# Designing a minibinder against a peptidase M15A C-terminal domain-containing protein

The target is a peptidase M15A C-terminal domain-containing protein, possibly just one domain of it: MEFISDHITLAEATYSPKAIALGYKNTPGAEELKNMKLLATNVYEPLRAGLGNHPLKINSFFRSELLNQAIGGANGSQHVQGQAIDLDGLSCTNANIFHYIKENLVFDKLIWEFGTNKNPDWVHVSYNSNGNRKQILVGTKVKGKTIYKTYSNAK

The starting minibinder is: MEELLKLSLKDIKNPEELAEKAEEFLKKFGFKIVKAFESEKGPYEVKAINEKGEYIMILYNKERRTLYVFLYSSDGFPRLLGKIKL

This is the structural model for those sequences.
């Protein structure tokens, strides 16, 4: 059993119901695996510990380029580089995940994906060991198109 | 559960029917649909949750006319419960 970090196995990080349903392989190369280990160690594990050491649901971690294209992922997605992960809370809210990362961790992008102004549908976070921009965004749909705006604390 | 789901879904013609027919079936097992028909290029998706916080995810591959049924238990890891050829 190969581990990306203390609580993530390679199998978990590359498991994709959508890849299975489409018949696609989802295997990272050496550089992507290195990036996945850095994200897991610098973001996922501190996040998990900070929220009480309860499991977090990994919606998507590594995506092969073919898988990313097939599911409508953005060109140049950091998931394809192993630099991004999409998370849901199991014993906490997605807003809790978002705010913990925003206030306590180093990241490249942090995204409040859809949902309401109180809770996103999921949280996207990326990490780049070569430089982290700490961009904080909100994803919304306008006329069927996804639009990203800078996150702002309301009131 | 697989054989009953197969009978419930055997005549599906489009993704909207999947959500409707799956809802009737999934309610019998304590699941409530929380998401159906995402605007994605990938397979059509239905998610349902129960009171324990477990998810059923049904992914429909239209080209293969095959449903892939996954269960997300309390540990958050999806397990393939079965494939249903329509």

Every structure and binding outcome here comes from prediction, not measurement.

## K35→F/P43→V

The K35→F/P43→V change is predicted to hurt binding badly. In the starting binder, strand residue K35 grazes target W122, and P43 rests against target L22. The variant cannot be placed reliably on the target, so contacts cannot tell us which mutation is responsible.

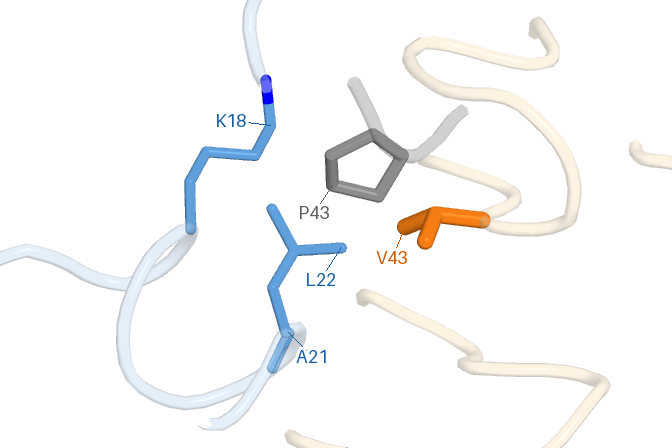
P43→V near target K18, A21 and L22, with the old side chain in gray, the new one in orange and target residues in blue. Only one of the repeated predictions is pictured each time, with dashes for its possible hydrogen bonds; a bond that most other predictions lack is treated as absent in the text.

## R64→Y/F77→L

Versus the starting design, R64→Y/F77→L is predicted to bind worse. Both are loop positions: R64 skims target I20 through G23, while F77 lies against target E12 and Y15. A smaller leucine might cover that patch less well, but the modelled placement is too uncertain to say.

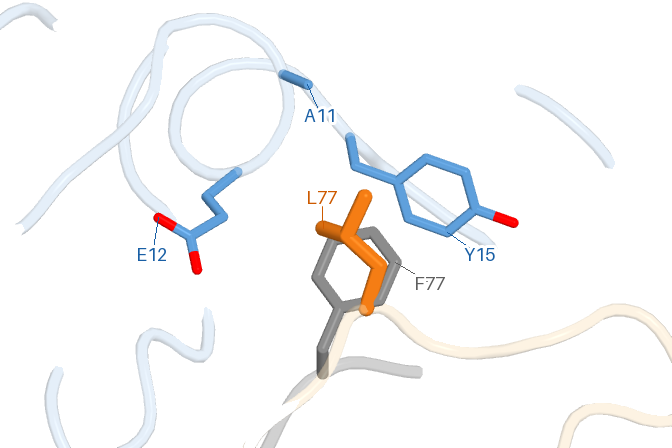
F77→L beside target A11, E12 and Y15.

## E40→P/P43→L/R79→E

E40→P/P43→L/R79→E improves predicted binding and becomes the current lead. Loop residue E40 hardly reached target I71, whereas proline nestles against I71 and G72. L43 extends proline's contact with target L22 to K18 and A21, and position 79 gives up a faint touch on target Y15. Better nonpolar coverage of the target's helices is a plausible explanation, though no mutation is tested alone.

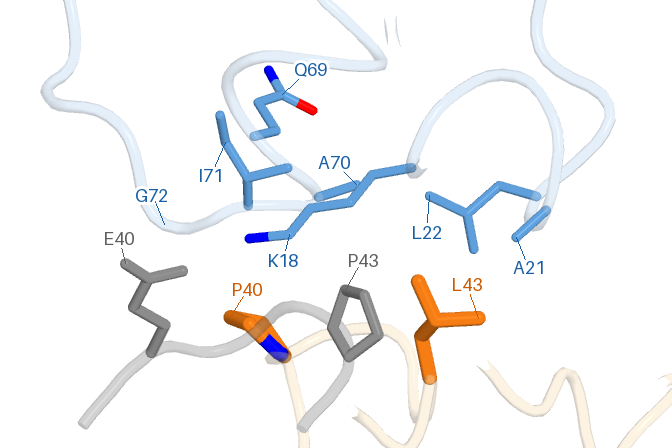
P43→L and E40→P with target K18, A21, L22 and Q69 through G72.

## N61→M/D75→L

The N61→M/D75→L change weakens predicted binding. Strand residue N61 hydrogen-bonds to the backbone of target A21; methionine cannot replace that bond and leans on target L22 instead. Binder L43 also loses A21, and loop position 75 loses its marginal contact with target L90. I suspect the backbone here needs a polar partner.

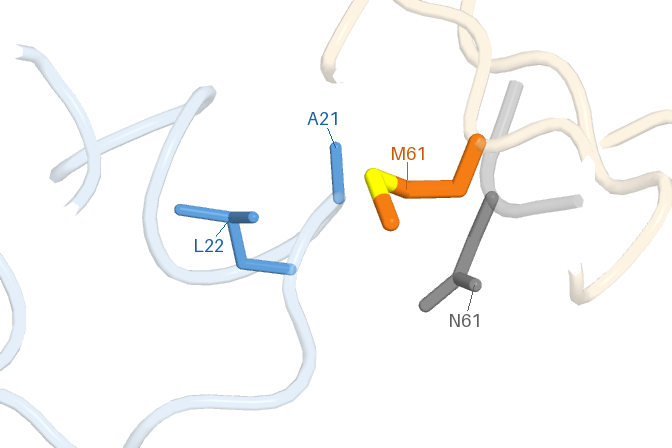
N61→M next to target A21 and L22.

## L59→P/F77→L

Versus the current lead, L59→P/F77→L is expected to bind worse. L59 spans target P17, K18 and A21, but proline reaches only A21 and is generally a poor fit within a strand. L77 keeps target E12 and Y15 and adds A11. Despite some gains elsewhere, binder P78 loses its backbone hydrogen bond to target Y15 and its contact with P17.

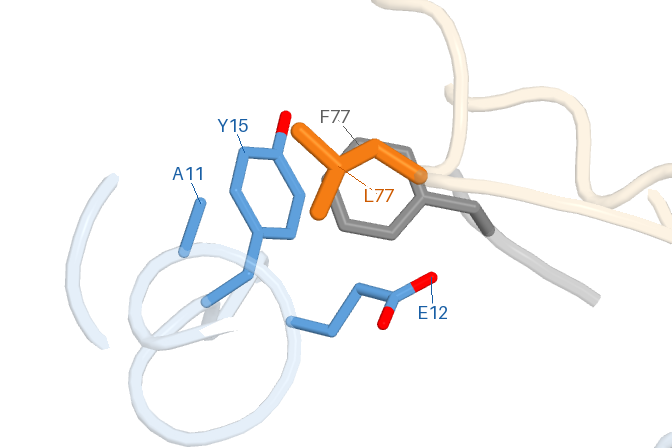
F77→L with target A11, E12 and Y15.

## P40→T/F70→W

P40→T/F70→W severely impairs predicted binding. In the current lead, P40 meets target I71 and G72, and strand residue F70 sits on target P17 and I20. Threonine frees the loop and tryptophan demands more room, but without a trustworthy model of the complex, either explanation is conjecture.

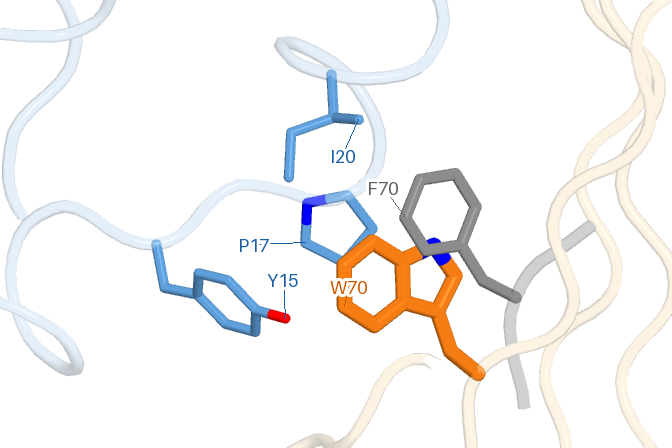
F70→W near target Y15, P17 and I20.

## K41→Y/F70→W

The K41→Y/F70→W change hurts predicted binding. In the loop, Y41 keeps lysine's contact with target A70 and adds Q69. W70 reaches the same target residues as phenylalanine, P17 and I20, while binder P78 loses its hydrogen bond to target Y15. Both variants carrying W70 fare worse, suggesting that the larger ring is unwelcome, although each has a second mutation.

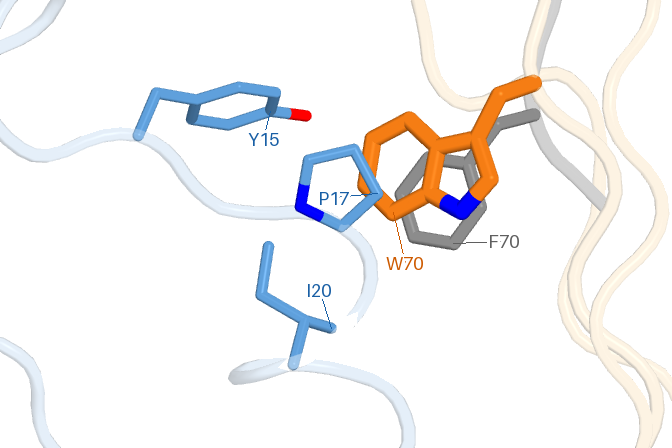
F70→W against target Y15, P17 and I20.

## L59→I/L80→T

Against the current lead, L59→I/L80→T is predicted to bind less well. I59 retains target P17, K18 and A21, and strand residue T80 turns a glancing contact with target Y15 into a hydrogen bond. However, binder P78 loses both its own bond to Y15 and its contact with P17. The new bond may simply come at the expense of the neighbouring loop's fit.

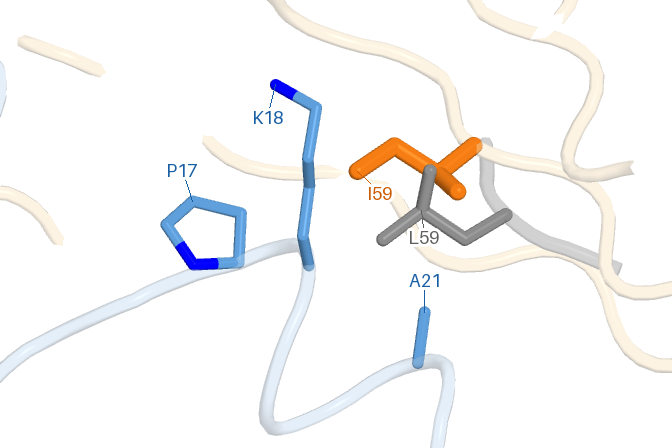
L59→I among target P17, K18 and A21.

## I49→R/Y72→W

I49→R/Y72→W strengthens predicted binding, and both strand mutations enter the current lead. I49 had no consistent partner, whereas the long arginine hydrogen-bonds to the backbone of target G89. W72 keeps tyrosine's contact with target K57 and also reaches P17, as a broader ring can. Binder F77 loses target Y15, and P78 loses P17 and its bond to Y15, so that bond is evidently not indispensable.

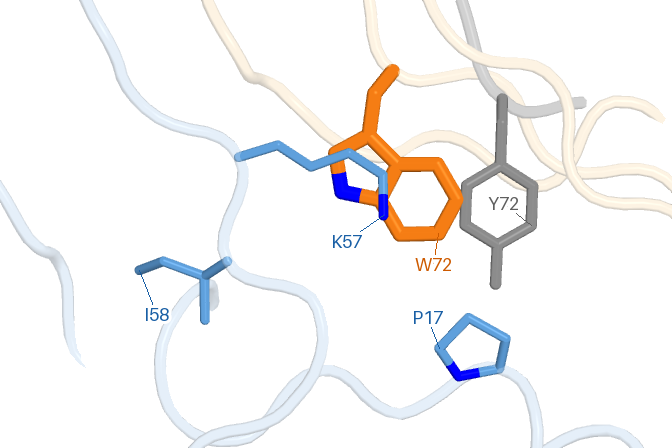
Y72→W with target P17, K57 and I58.

## Y68→N/S73→I

The Y68→N/S73→I change sharply reduces predicted binding. Strand residue Y68 covers target I20 and A21, while the small, polar asparagine reaches only A21. In the loop, I73 loses serine's slight touch on target L90. Binder F77 and P78 regain some contacts, but uncovering the hydrophobic I20 probably costs more.

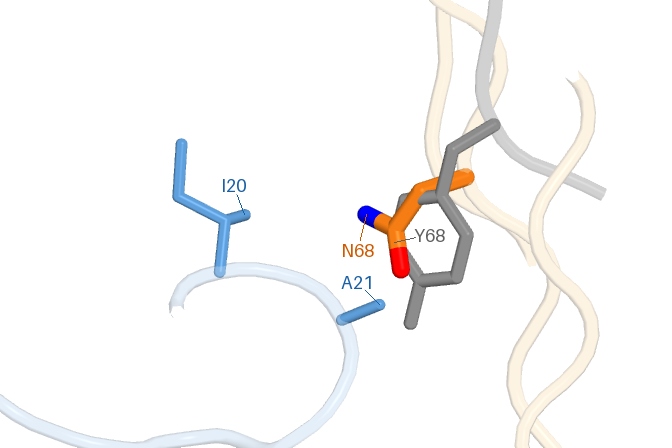
Y68→N beside target I20 and A21.

## Y55→W/R64→K

Y55→W/R64→K is predicted to bind better than the current lead and replaces it. Strand residue Y55 lay against target K57, D88 and L90; tryptophan keeps K57 and D88 and hydrogen-bonds to the backbone of G89. K64 only brushes the target, giving up the bond that R64 makes to the L22 backbone in the preceding lead. Binder P40 also loses target G72, and K41 loses A70. The indole, offering both a broad face and a hydrogen-bond donor, is the likelier source of the gain.

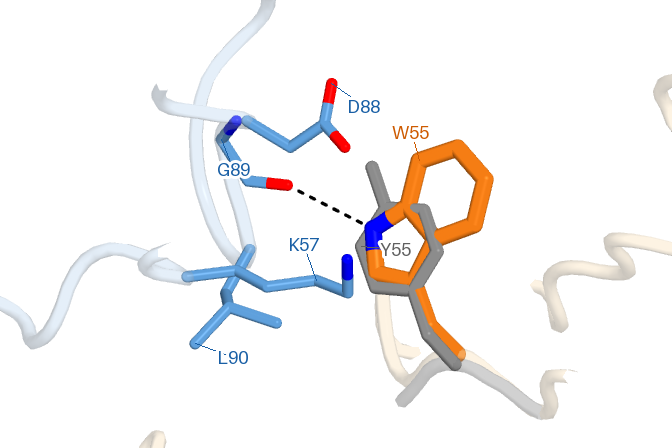
Y55→W with target K57, D88, G89 and L90.

## L71→Y/D75→E

L71→Y/D75→E impairs predicted binding. Strand position 71 has no lasting target contact with either side chain. E75 remains peripheral, grazing target L90 as well as the P55 that aspartate skimmed. Binder P40, K41 and L43 recover contacts, but R49 loses a hydrogen bond that it makes in the current lead to the backbone of target L90.

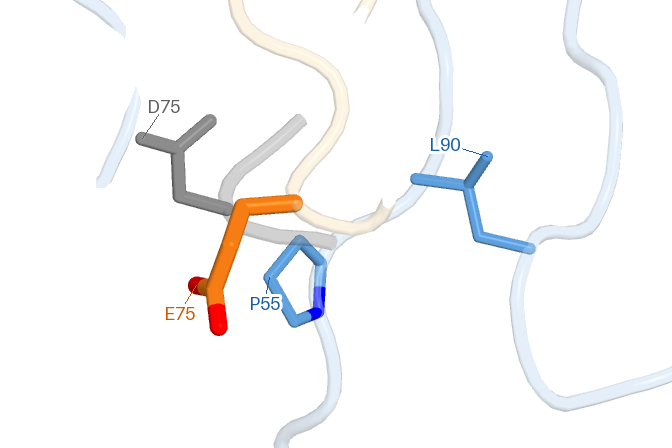
D75→E near target P55 and L90.

## I12→V/D75→E

The I12→V/D75→E change is unfavorable for predicted binding. Loop position 12 stays off the interface, and E75, like aspartate, only skims target P55. Again binder R49 loses its bond to target L90. The repetition suggests that the longer acid disturbs the arginine indirectly.

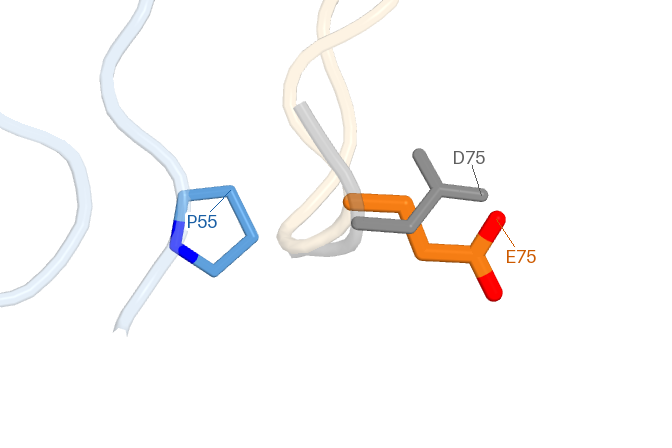
D75→E near target P55.

## G53→A/I84→V

Versus the current lead, G53→A/I84→V is computed to bind worse. G53 sits loosely by target G89 and L90, and alanine's methyl makes firmer contact with L90. Position 84, also in a strand, engages the target in neither form. The contacts do not explain the decline; strain from replacing glycine or poorer packing within the binder is possible.

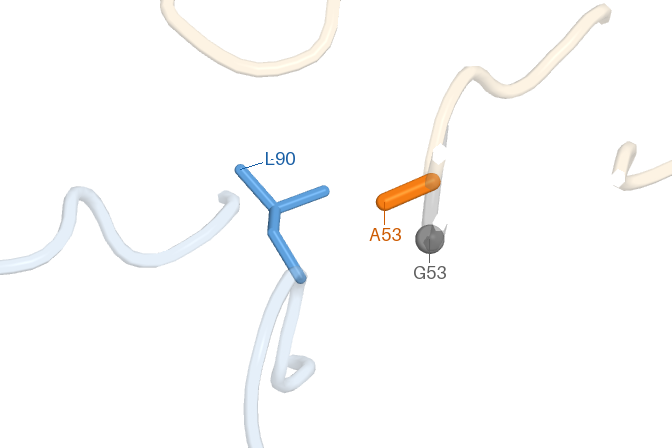
G53→A against target L90.

## K41→A/D75→E

K41→A/D75→E lowers predicted binding. K41 has no stable contact in the current lead, whereas alanine touches target L22 and A70 and forms a main-chain hydrogen bond with A70. E75 still just grazes target P55, and binder R49 again loses its bond to target L90. All three E75 variants share that loss, making it the best suspect.

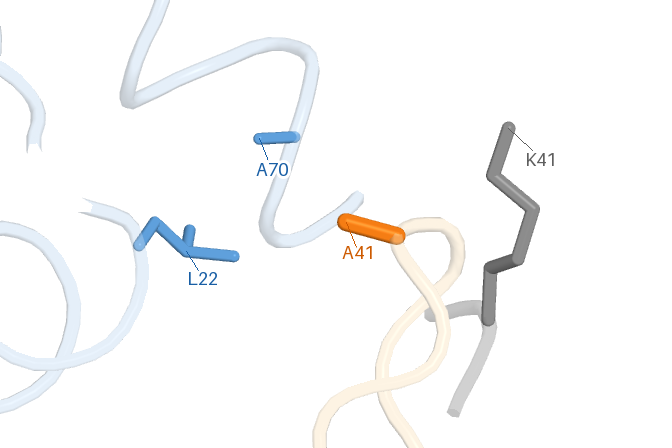
K41→A with target L22 and A70.

## The final design

The best design carries E40→P/P43→L/R79→E, I49→R/Y72→W and Y55→W/R64→K. It is predicted to bind far better than the start, with a confidently modelled interface.

Its sequence is: MEELLKLSLKDIKNPEELAEKAEEFLKKFGFKIVKAFESPKGLYEVKARNEKGEWIMILYNKEKRTLYVFLWSSDGFPELLGKIKL

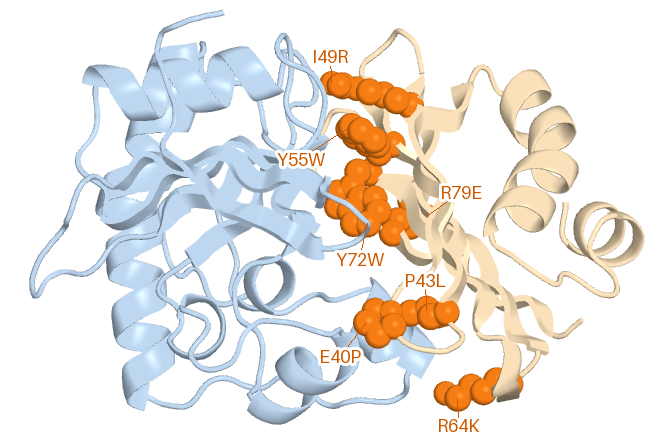
The final complex, with the target in pale blue, the binder in pale orange and side chains that differ from the start as orange spheres.

## What this target wants

The predictions favor nonpolar coverage of the target helix from P17 to L22, supplied by binder L43, M57, L59, Y68 and F70. Binder W72 bridges target P17 and K57, W55 covers K57 and D88, and P40 meets I71. Binder F77 and P78 sit at target E12 and Y15.

They also favor hydrogen-bond donors facing the target's backbone: N61 at A21, W55 at G89, and R49 at G89 and L90. Binder E45 and K35 form salt bridges with target K18 and D121, respectively.

Because mutations came in groups, the warnings are inferences. The predictions argue against shrinking binder Y68 or F77, enlarging F70, replacing L59 with proline or isoleucine, making N61 nonpolar, or lengthening D75 to glutamate. Extra contacts around binder positions 40 to 43 do not appear to make up for loosening R49's hold on the target backbone.